# Tuning a minibinder against an anti-sigma factor antagonist

Let's begin on the surface our binder covers: a largely helical face of an anti-sigma factor antagonist from Streptomycetaceae, where hydrophobic side chains lie beside polar and charged ones.

Here is the target: MRQAPGAVVLALDGELDHDTAGPLRAALDEEISAGSGRLVVDCSSLRFCDSTGLNVLLRARLAALDAGGSLELAGLRPPVVRMFEITGAHAVFRVHSDLDEALAQPPHER

And here is our 78-residue starting binder: PLNSEKFKEELKKLLEAAKEKAEEYAKEGDEQLADLYDAFVQIFATNGEKVLEKKGLKSIEDVYEFFLKAVEEVKKLQ

Modelled complex:
């Protein structure tokens, strides 16, 4: 996890599924409780995401919005992008092409 | 129209049914399917209008068919 001006960045690596989601859920909860504001999840090294992983991200986004912040994604790759497109999740999240693009843009809630 | 009070009531009932199915699947030990149904609820409850526009869904029947198709496709992925 790292910080940048105007955002806290959480980088994912490998798989996000039932077996691996716990640490991400805990990290997101911690940042939201701390009032971090804008969260950007860097998905550029994420190779797989199942419905459990999607659910963790969706619930965290809602929690961030309720706390007055936001949660955005960067760098989704084809296997994960397909999951988001099939479920409609791609319409829910603000998704940047990569982390640099996300950090260059002001936060938007959509 | 999609933003009518009648449509919103029908969508709410569909999402409540989906939540109940998620709970049933969780009790049966099918955690991935339970999480998928819950994800559907979260997506449509929080940003339903954006999803409807993006996917070209024009009726409650379209939403139901979209979800059933999404379930079938996701099972192939996971």
């Amino acid at each position: 996890m790292r910080q940048a001006p105007g955002a806290v960045v959480l980088a994912l690596d490998g798989e996000l599924d039932h077996d691996t989601a716990g640490p991400l859920r805990a990290a997101l909860d911690e940042e939201i409780s701390a009032g971090s504001g804008r969260l950007v999840v860097d998905c550029s090294s994420l190779r797989f995401c199942d419905s459990t992983g999607l659910n963790v991200l969706l619930r965290a986004r809602l929690a961030a919005l309720d706390a007055g912040g936001s949660l955005e994604l960067a760098g989704l790759r084809p296997p994960v992008v397909r999951m988001f497109e099939i479920t409609g999740a791609h319409a829910v999240f603000r998704v940047h092409s990569d982390l640099d693009e996300a950090l260059a843009q002001p936060p938007h809630e959509r | 129209p999609l933003n009518s009070e009648k449509f919103k009531e029908e969508l709410k009932k569909l999402l409540e049914a989906a939540k109940e199915k998620a709970e049933e699947y969780a009790k049966e030990g099918d955690e991935q399917l339970a999480d998928l149904y819950d994800a559907f609820v979260q997506i449509f409850a929080t940003n339903g209008e954006k999803v409807l526009e993006k996917k070209g869904l024009k009726s409650i029947e379209d939403v139901y068919e979209f979800f059933l198709k999404a379930v079938e496709e996701v099972k192939k992925l996971q």

The binder's second helix runs from target H18 and D50, past N55 and L58, to A91 and V92. Its third helix rests against the target stretch from R82 to T87.

Every structure here is predicted, and every verdict on binding is drawn from those predictions without measurement. We compare each mutant with the template, our best design so far. Mutations are always in the binder.

## E to V at position 31, A to D at position 39, Q to I at position 42

This mutant is expected to enhance affinity and becomes the template. All three mutations lie in the second helix. V31 trades a hydrogen bond to target H18 for packing. Where alanine touched only target L54, D39 also packs against L58 and N55, hydrogen-bonding to the latter's side chain and backbone. I42 extends its hydrophobic reach from target L58 to R59 and L62. Fuller coverage plausibly helps, though we cannot divide the credit.

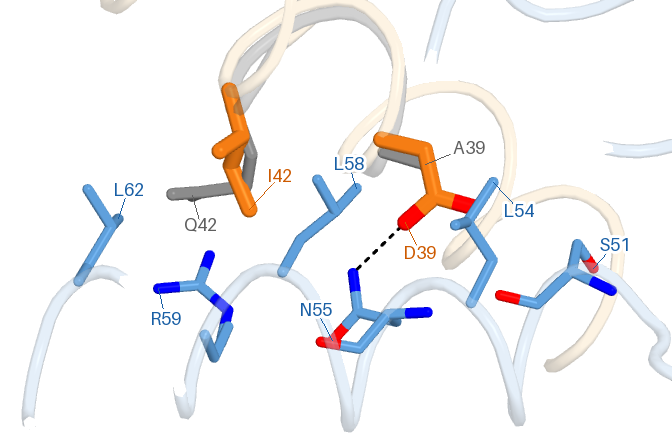
A to D at position 39 and Q to I at position 42 near target N55, L58 and L62, with old side chains gray, new ones orange and target residues blue. Each close-up shows one of several predicted models, with close polar atoms joined by dashes; some don't hold up in repeat predictions, and the text doesn't count them.

## Q to E at position 32, K to A at position 50

We expect little change in affinity, so the template stays. E32 gains a hydrogen bond to target H18 but loses the one to D50, now a like-charged neighbor. Alanine at 50 removes a positive charge near target R110. These effects may cancel.

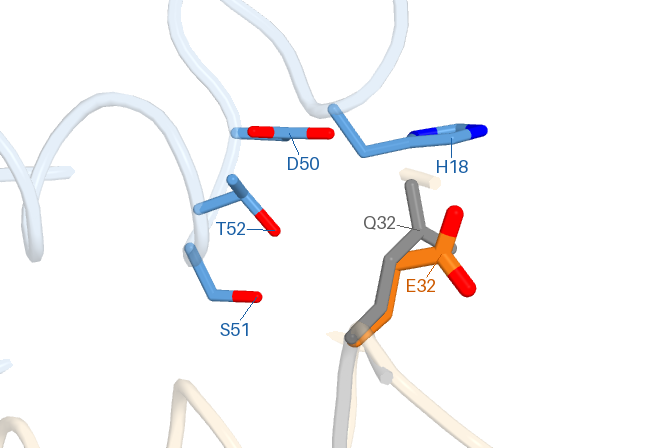
Q to E at position 32 beside target H18 and D50.

## A to L at position 18, A to S at position 22

Affinity is expected to improve, and we carry both mutations forward. Neither first-helix position steadily touches the target, before or after. Elsewhere, binder Q32 gains packing and a hydrogen bond with target H18, while binder L77 loosens from I86. Any benefit seems indirect.

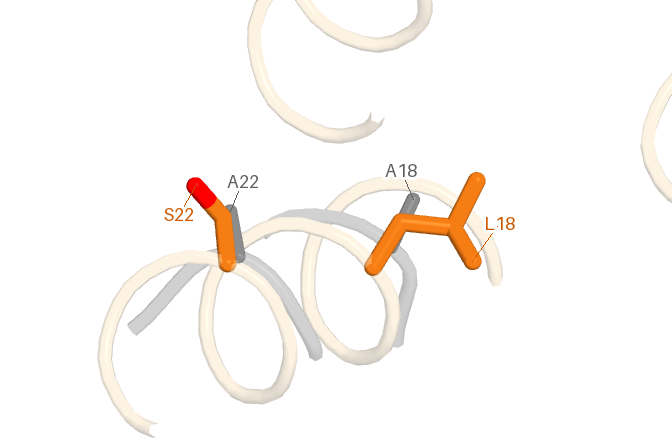
A to L at position 18 and A to S at position 22, with no target residue close enough to draw.

## D to L at position 35, F to I at position 66

This pair is expected to reduce affinity sharply, and we drop it. No reliable binding arrangement emerges. Leucine cannot make D35's hydrogen bond to target T52, and isoleucine lacks the ring that F66 lays against target T87. Either loss could matter.

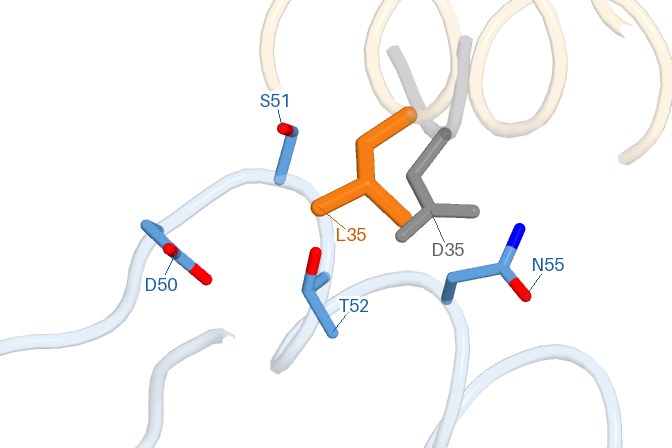
D to L at position 35 near target T52 and N55, with the mutant overlaid on the template's pose.

## F to L at position 66, L to F at position 77, Q to N at position 78

Expected affinity falls steeply, so we keep the template. L66 leaves target T87 and only grazes I86, while F77 merely brushes M83. At the binder's tip, Q78 hydrogen-bonded to target S51 and packed on D50; the shorter asparagine holds neither, perhaps for lack of reach.

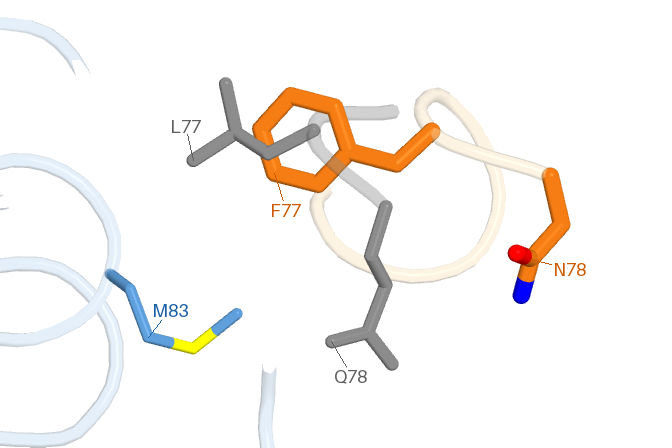
Q to N at position 78 and L to F at position 77 near target M83, with the template overlaid on the new pose.

## K to R at position 50, F to M at position 66

We expect a large reduction in affinity and retain neither mutation. R50 gains a hydrogen bond to the backbone of target A91, but flexible M66 only skims T87, and binder A70 and E73 lose their packing on target I86. The phenylalanine ring may help seat the third helix.

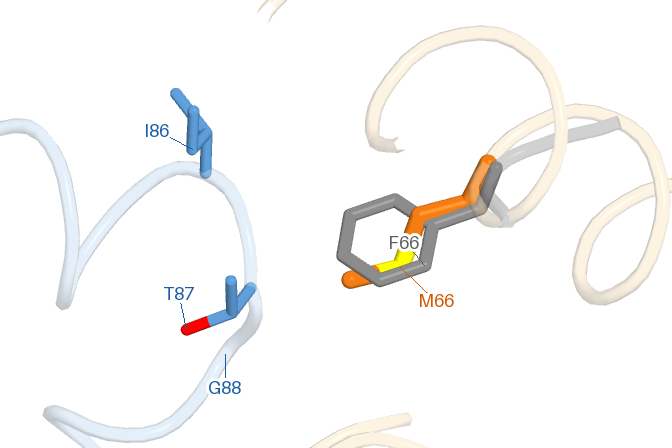
F to M at position 66 beside target I86, T87 and G88.

## A to E at position 17, F to I at position 67

These mutations are expected to enhance affinity, giving us a new template. They sit in the first and third helices, and neither old nor new residues steadily touch the target. The contacts don't explain the gain.

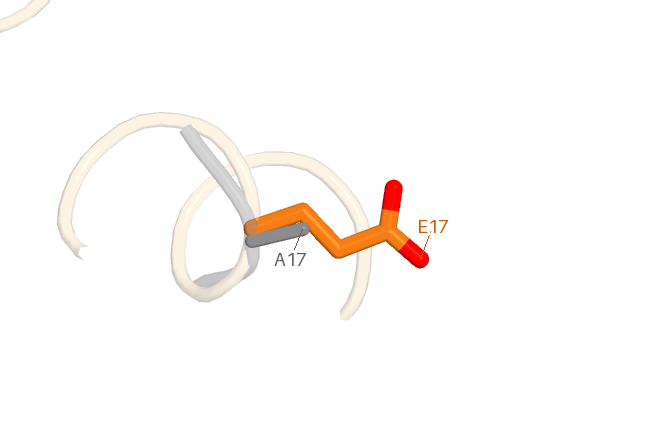
A to E at position 17, with no target residue near enough to show.

## D to N at position 35, D to A at position 39

Here affinity is expected to decline, and the template stands. N35 keeps the hydrogen bond to target T52, but A39 gives up aspartate's bonds to N55 and its packing on L58. Binder D38 also loses its bond to target N55, and Q78 its bonds to S51. A thinner polar network may be responsible.

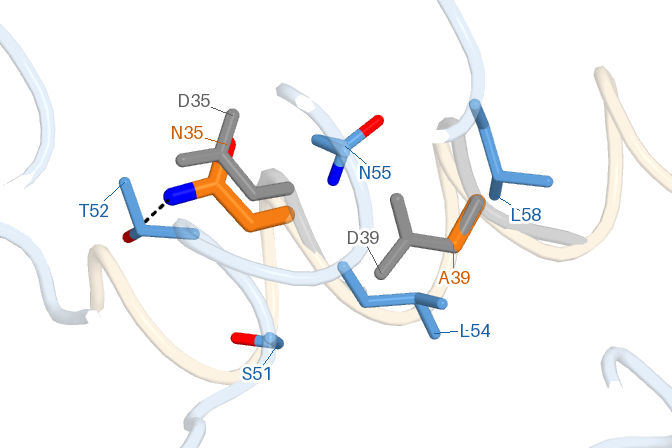
D to N at position 35 and D to A at position 39 near target T52, L54 and N55.

## F to Q at position 40, K to T at position 54, K to N at position 55

The expected result is greatly reduced affinity, so we move on without these mutations. The model finds no convincing placement. In the template, F40 packs on target T87, K54 lies against H90 and A91, and K55 hydrogen-bonds to the E85 backbone. Smaller polar replacements may fail to span those gaps.

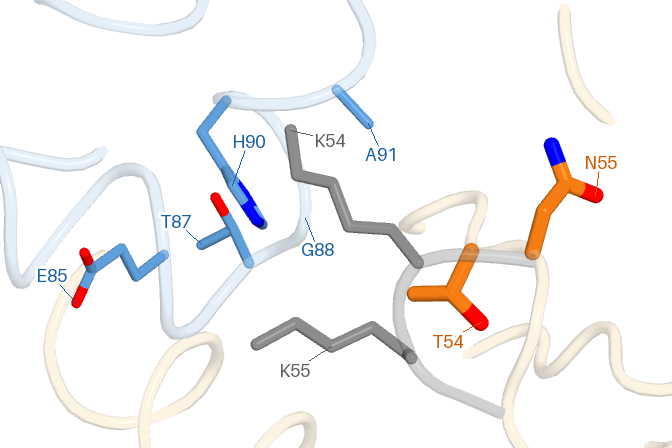
K to T at position 54 and K to N at position 55 near target E85, H90 and A91, overlaid on the template's pose.

## Q to K at position 32, Y to K at position 64

Affinity is expected to hold steady, as does our template. K32 loses glutamine's hydrogen bonds to target H18 and D50, keeping the backbone bond to S51. Position 64 makes no lasting contact either way. Those glutamine bonds appear dispensable.

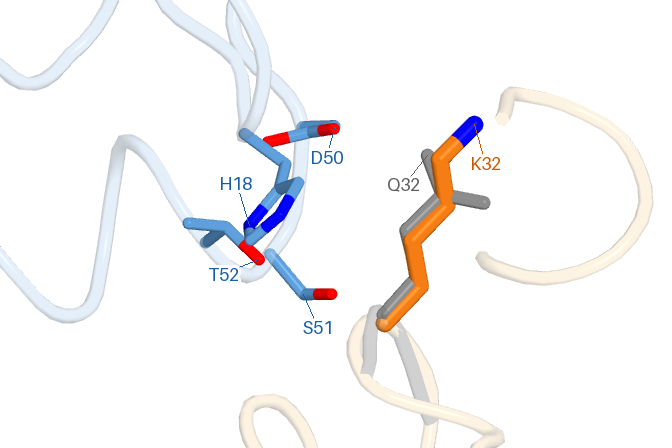
Q to K at position 32 near target H18, D50 and S51.

## A to P at position 70, L to I at position 77, Q to P at position 78

A severe reduction in affinity is expected, and we discard the mutant, which has no dependable docked structure. Proline may kink the third helix where A70 meets target I86, and at 78 it cannot reproduce glutamine's bonds to target S51. L77 had only glancing contacts to lose.

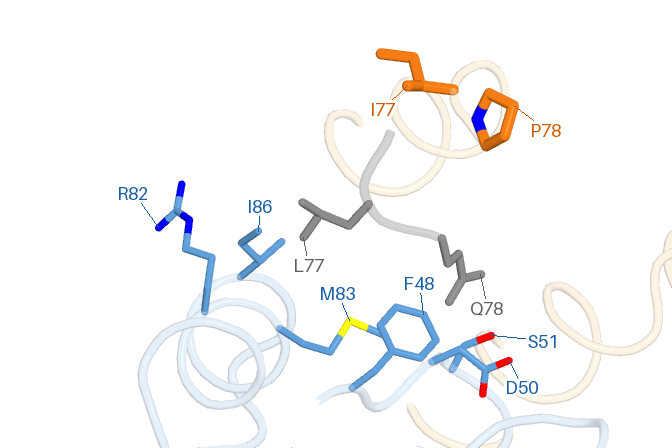
Q to P at position 78 and L to I at position 77 near target S51 and R82, overlaid on the template's pose.

## D to N at position 35, L to E at position 68, E to K at position 72

This combination is expected to leave affinity about level, so the template remains. N35 preserves the bond to target T52, and positions 68 and 72 stay out of the interface. Since asparagine is tolerated here, suspicion for the earlier decline falls on alanine at 39.

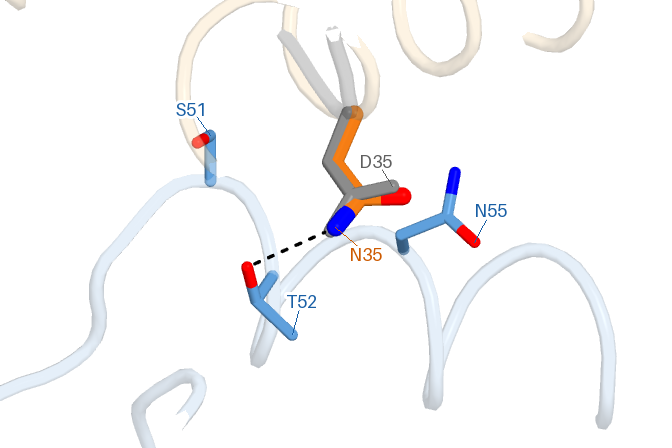
D to N at position 35 beside target S51, T52 and N55.

## D to E at position 35, I to A at position 42, N to I at position 47

We expect much lower affinity and set this mutant aside. The binder shifts. The longer E35 loses target T52, and small A42 abandons L58 and L62. I47 exchanges a hydrogen bond to target R61 for added hydrophobic packing, which apparently cannot compensate.

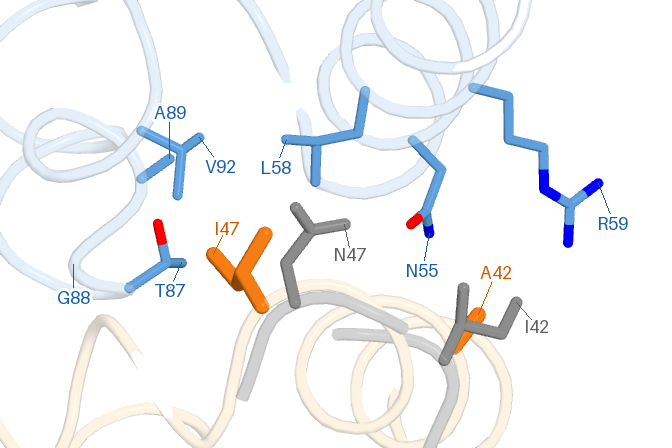
N to I at position 47 and I to A at position 42 near target L58, R59 and V92, with the template overlaid on the new pose.

## D to N at position 35, N to A at position 47

Expected affinity hardly moves, and we stay with the template. N35 again bonds to target T52. A47 loses the bond to target R61 but packs on A91 and V92, suggesting that bond is optional.

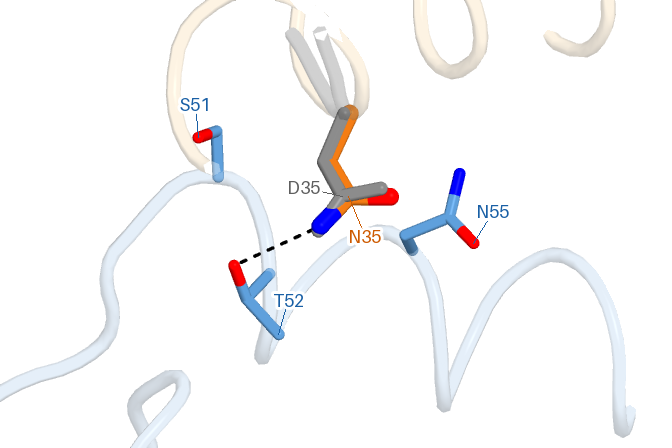
D to N at position 35 against target T52 and N55.

## A to L at position 70, Q to M at position 78

Together these are expected to reduce affinity greatly, so neither is kept. M78 packs on target D50 and S51 without glutamine's hydrogen bonds. Despite its size, L70 scarcely reaches target I86, and binder F66 loses target T87. Extra bulk may push the third helix away.

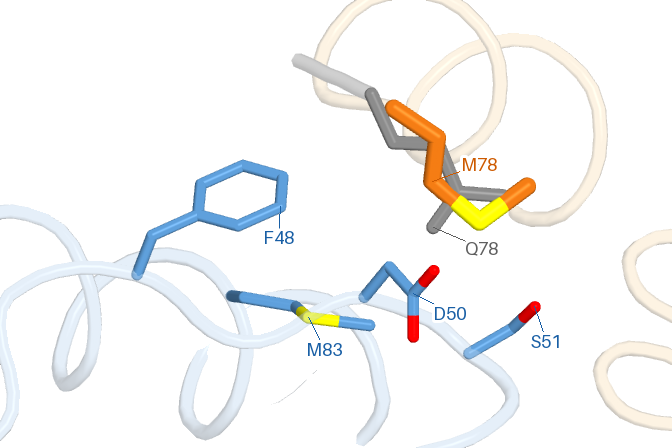
Q to M at position 78 near target D50 and S51.

## D to N at position 39, K to I at position 54, A to M at position 70

Affinity is expected to drop heavily, and the template is unchanged. No trustworthy complex is predicted. The mutations alter D39's partnership with target N55, K54's packing on H90 and A91, and A70's fit against I86. Crowding at 70 is plausible but not isolated.

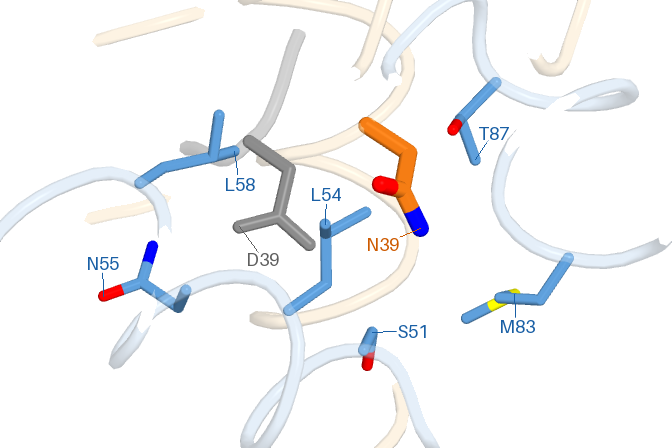
D to N at position 39 near target N55 and L58, overlaid on the template's pose.

## D to W at position 39, F to L at position 66, V to F at position 74

Our expectation is strongly reduced affinity, and we keep the template. W39 packs broadly, including on target L54, M83 and F84, but loses the N55 bonds. F74 adds target I86 to valine's contact with M83, while L66 only grazes T87. The binder shifts, and D35 leaves target T52 for like-charged D50. The added bulk seems to displace the helix.

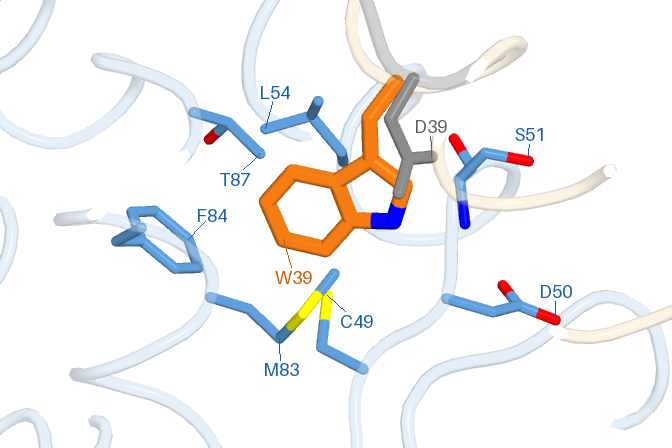
D to W at position 39 near target L54, M83 and F84, with the template overlaid on the new pose.

## What this target wants

Our best design is the template completed by A to E at position 17 and F to I at position 67: PLNSEKFKEELKKLLEELKEKSEEYAKEGDVQLADLYDDFVIIFATNGEKVLEKKGLKSIEDVYEFILKAVEEVKKLQ

It also carries L18, S22, V31, D39 and I42. Its interface is confidently modelled, and its predicted affinity far exceeds the starting binder's.

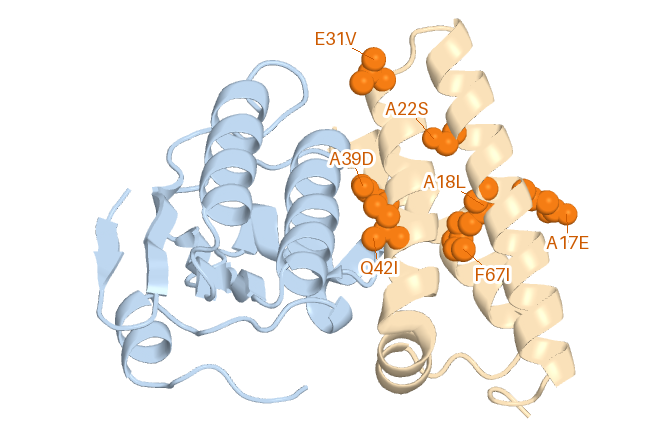
The final complex, with the target pale blue, the binder pale orange and side chains that differ from the start as orange spheres.

The predictions favor a second helix with a short polar residue, D or N, at 35 for target T52, aspartate at 39 for target N55, and hydrophobic I42 and I43 over target L58. Binder F40, K54 and K55 seem worth preserving. Further along, they favor aromatic F66 on target T87, small A70 against I86, and Q78 bonding to S51. Positions 32 and 47 look more forgiving, and changes outside the interface can help.

They disfavor replacing F66, putting bulk or proline at 70, removing the glutamine at 78, and inserting a large ring at 39. Because mutations always came in groups, each of these preferences remains an inference.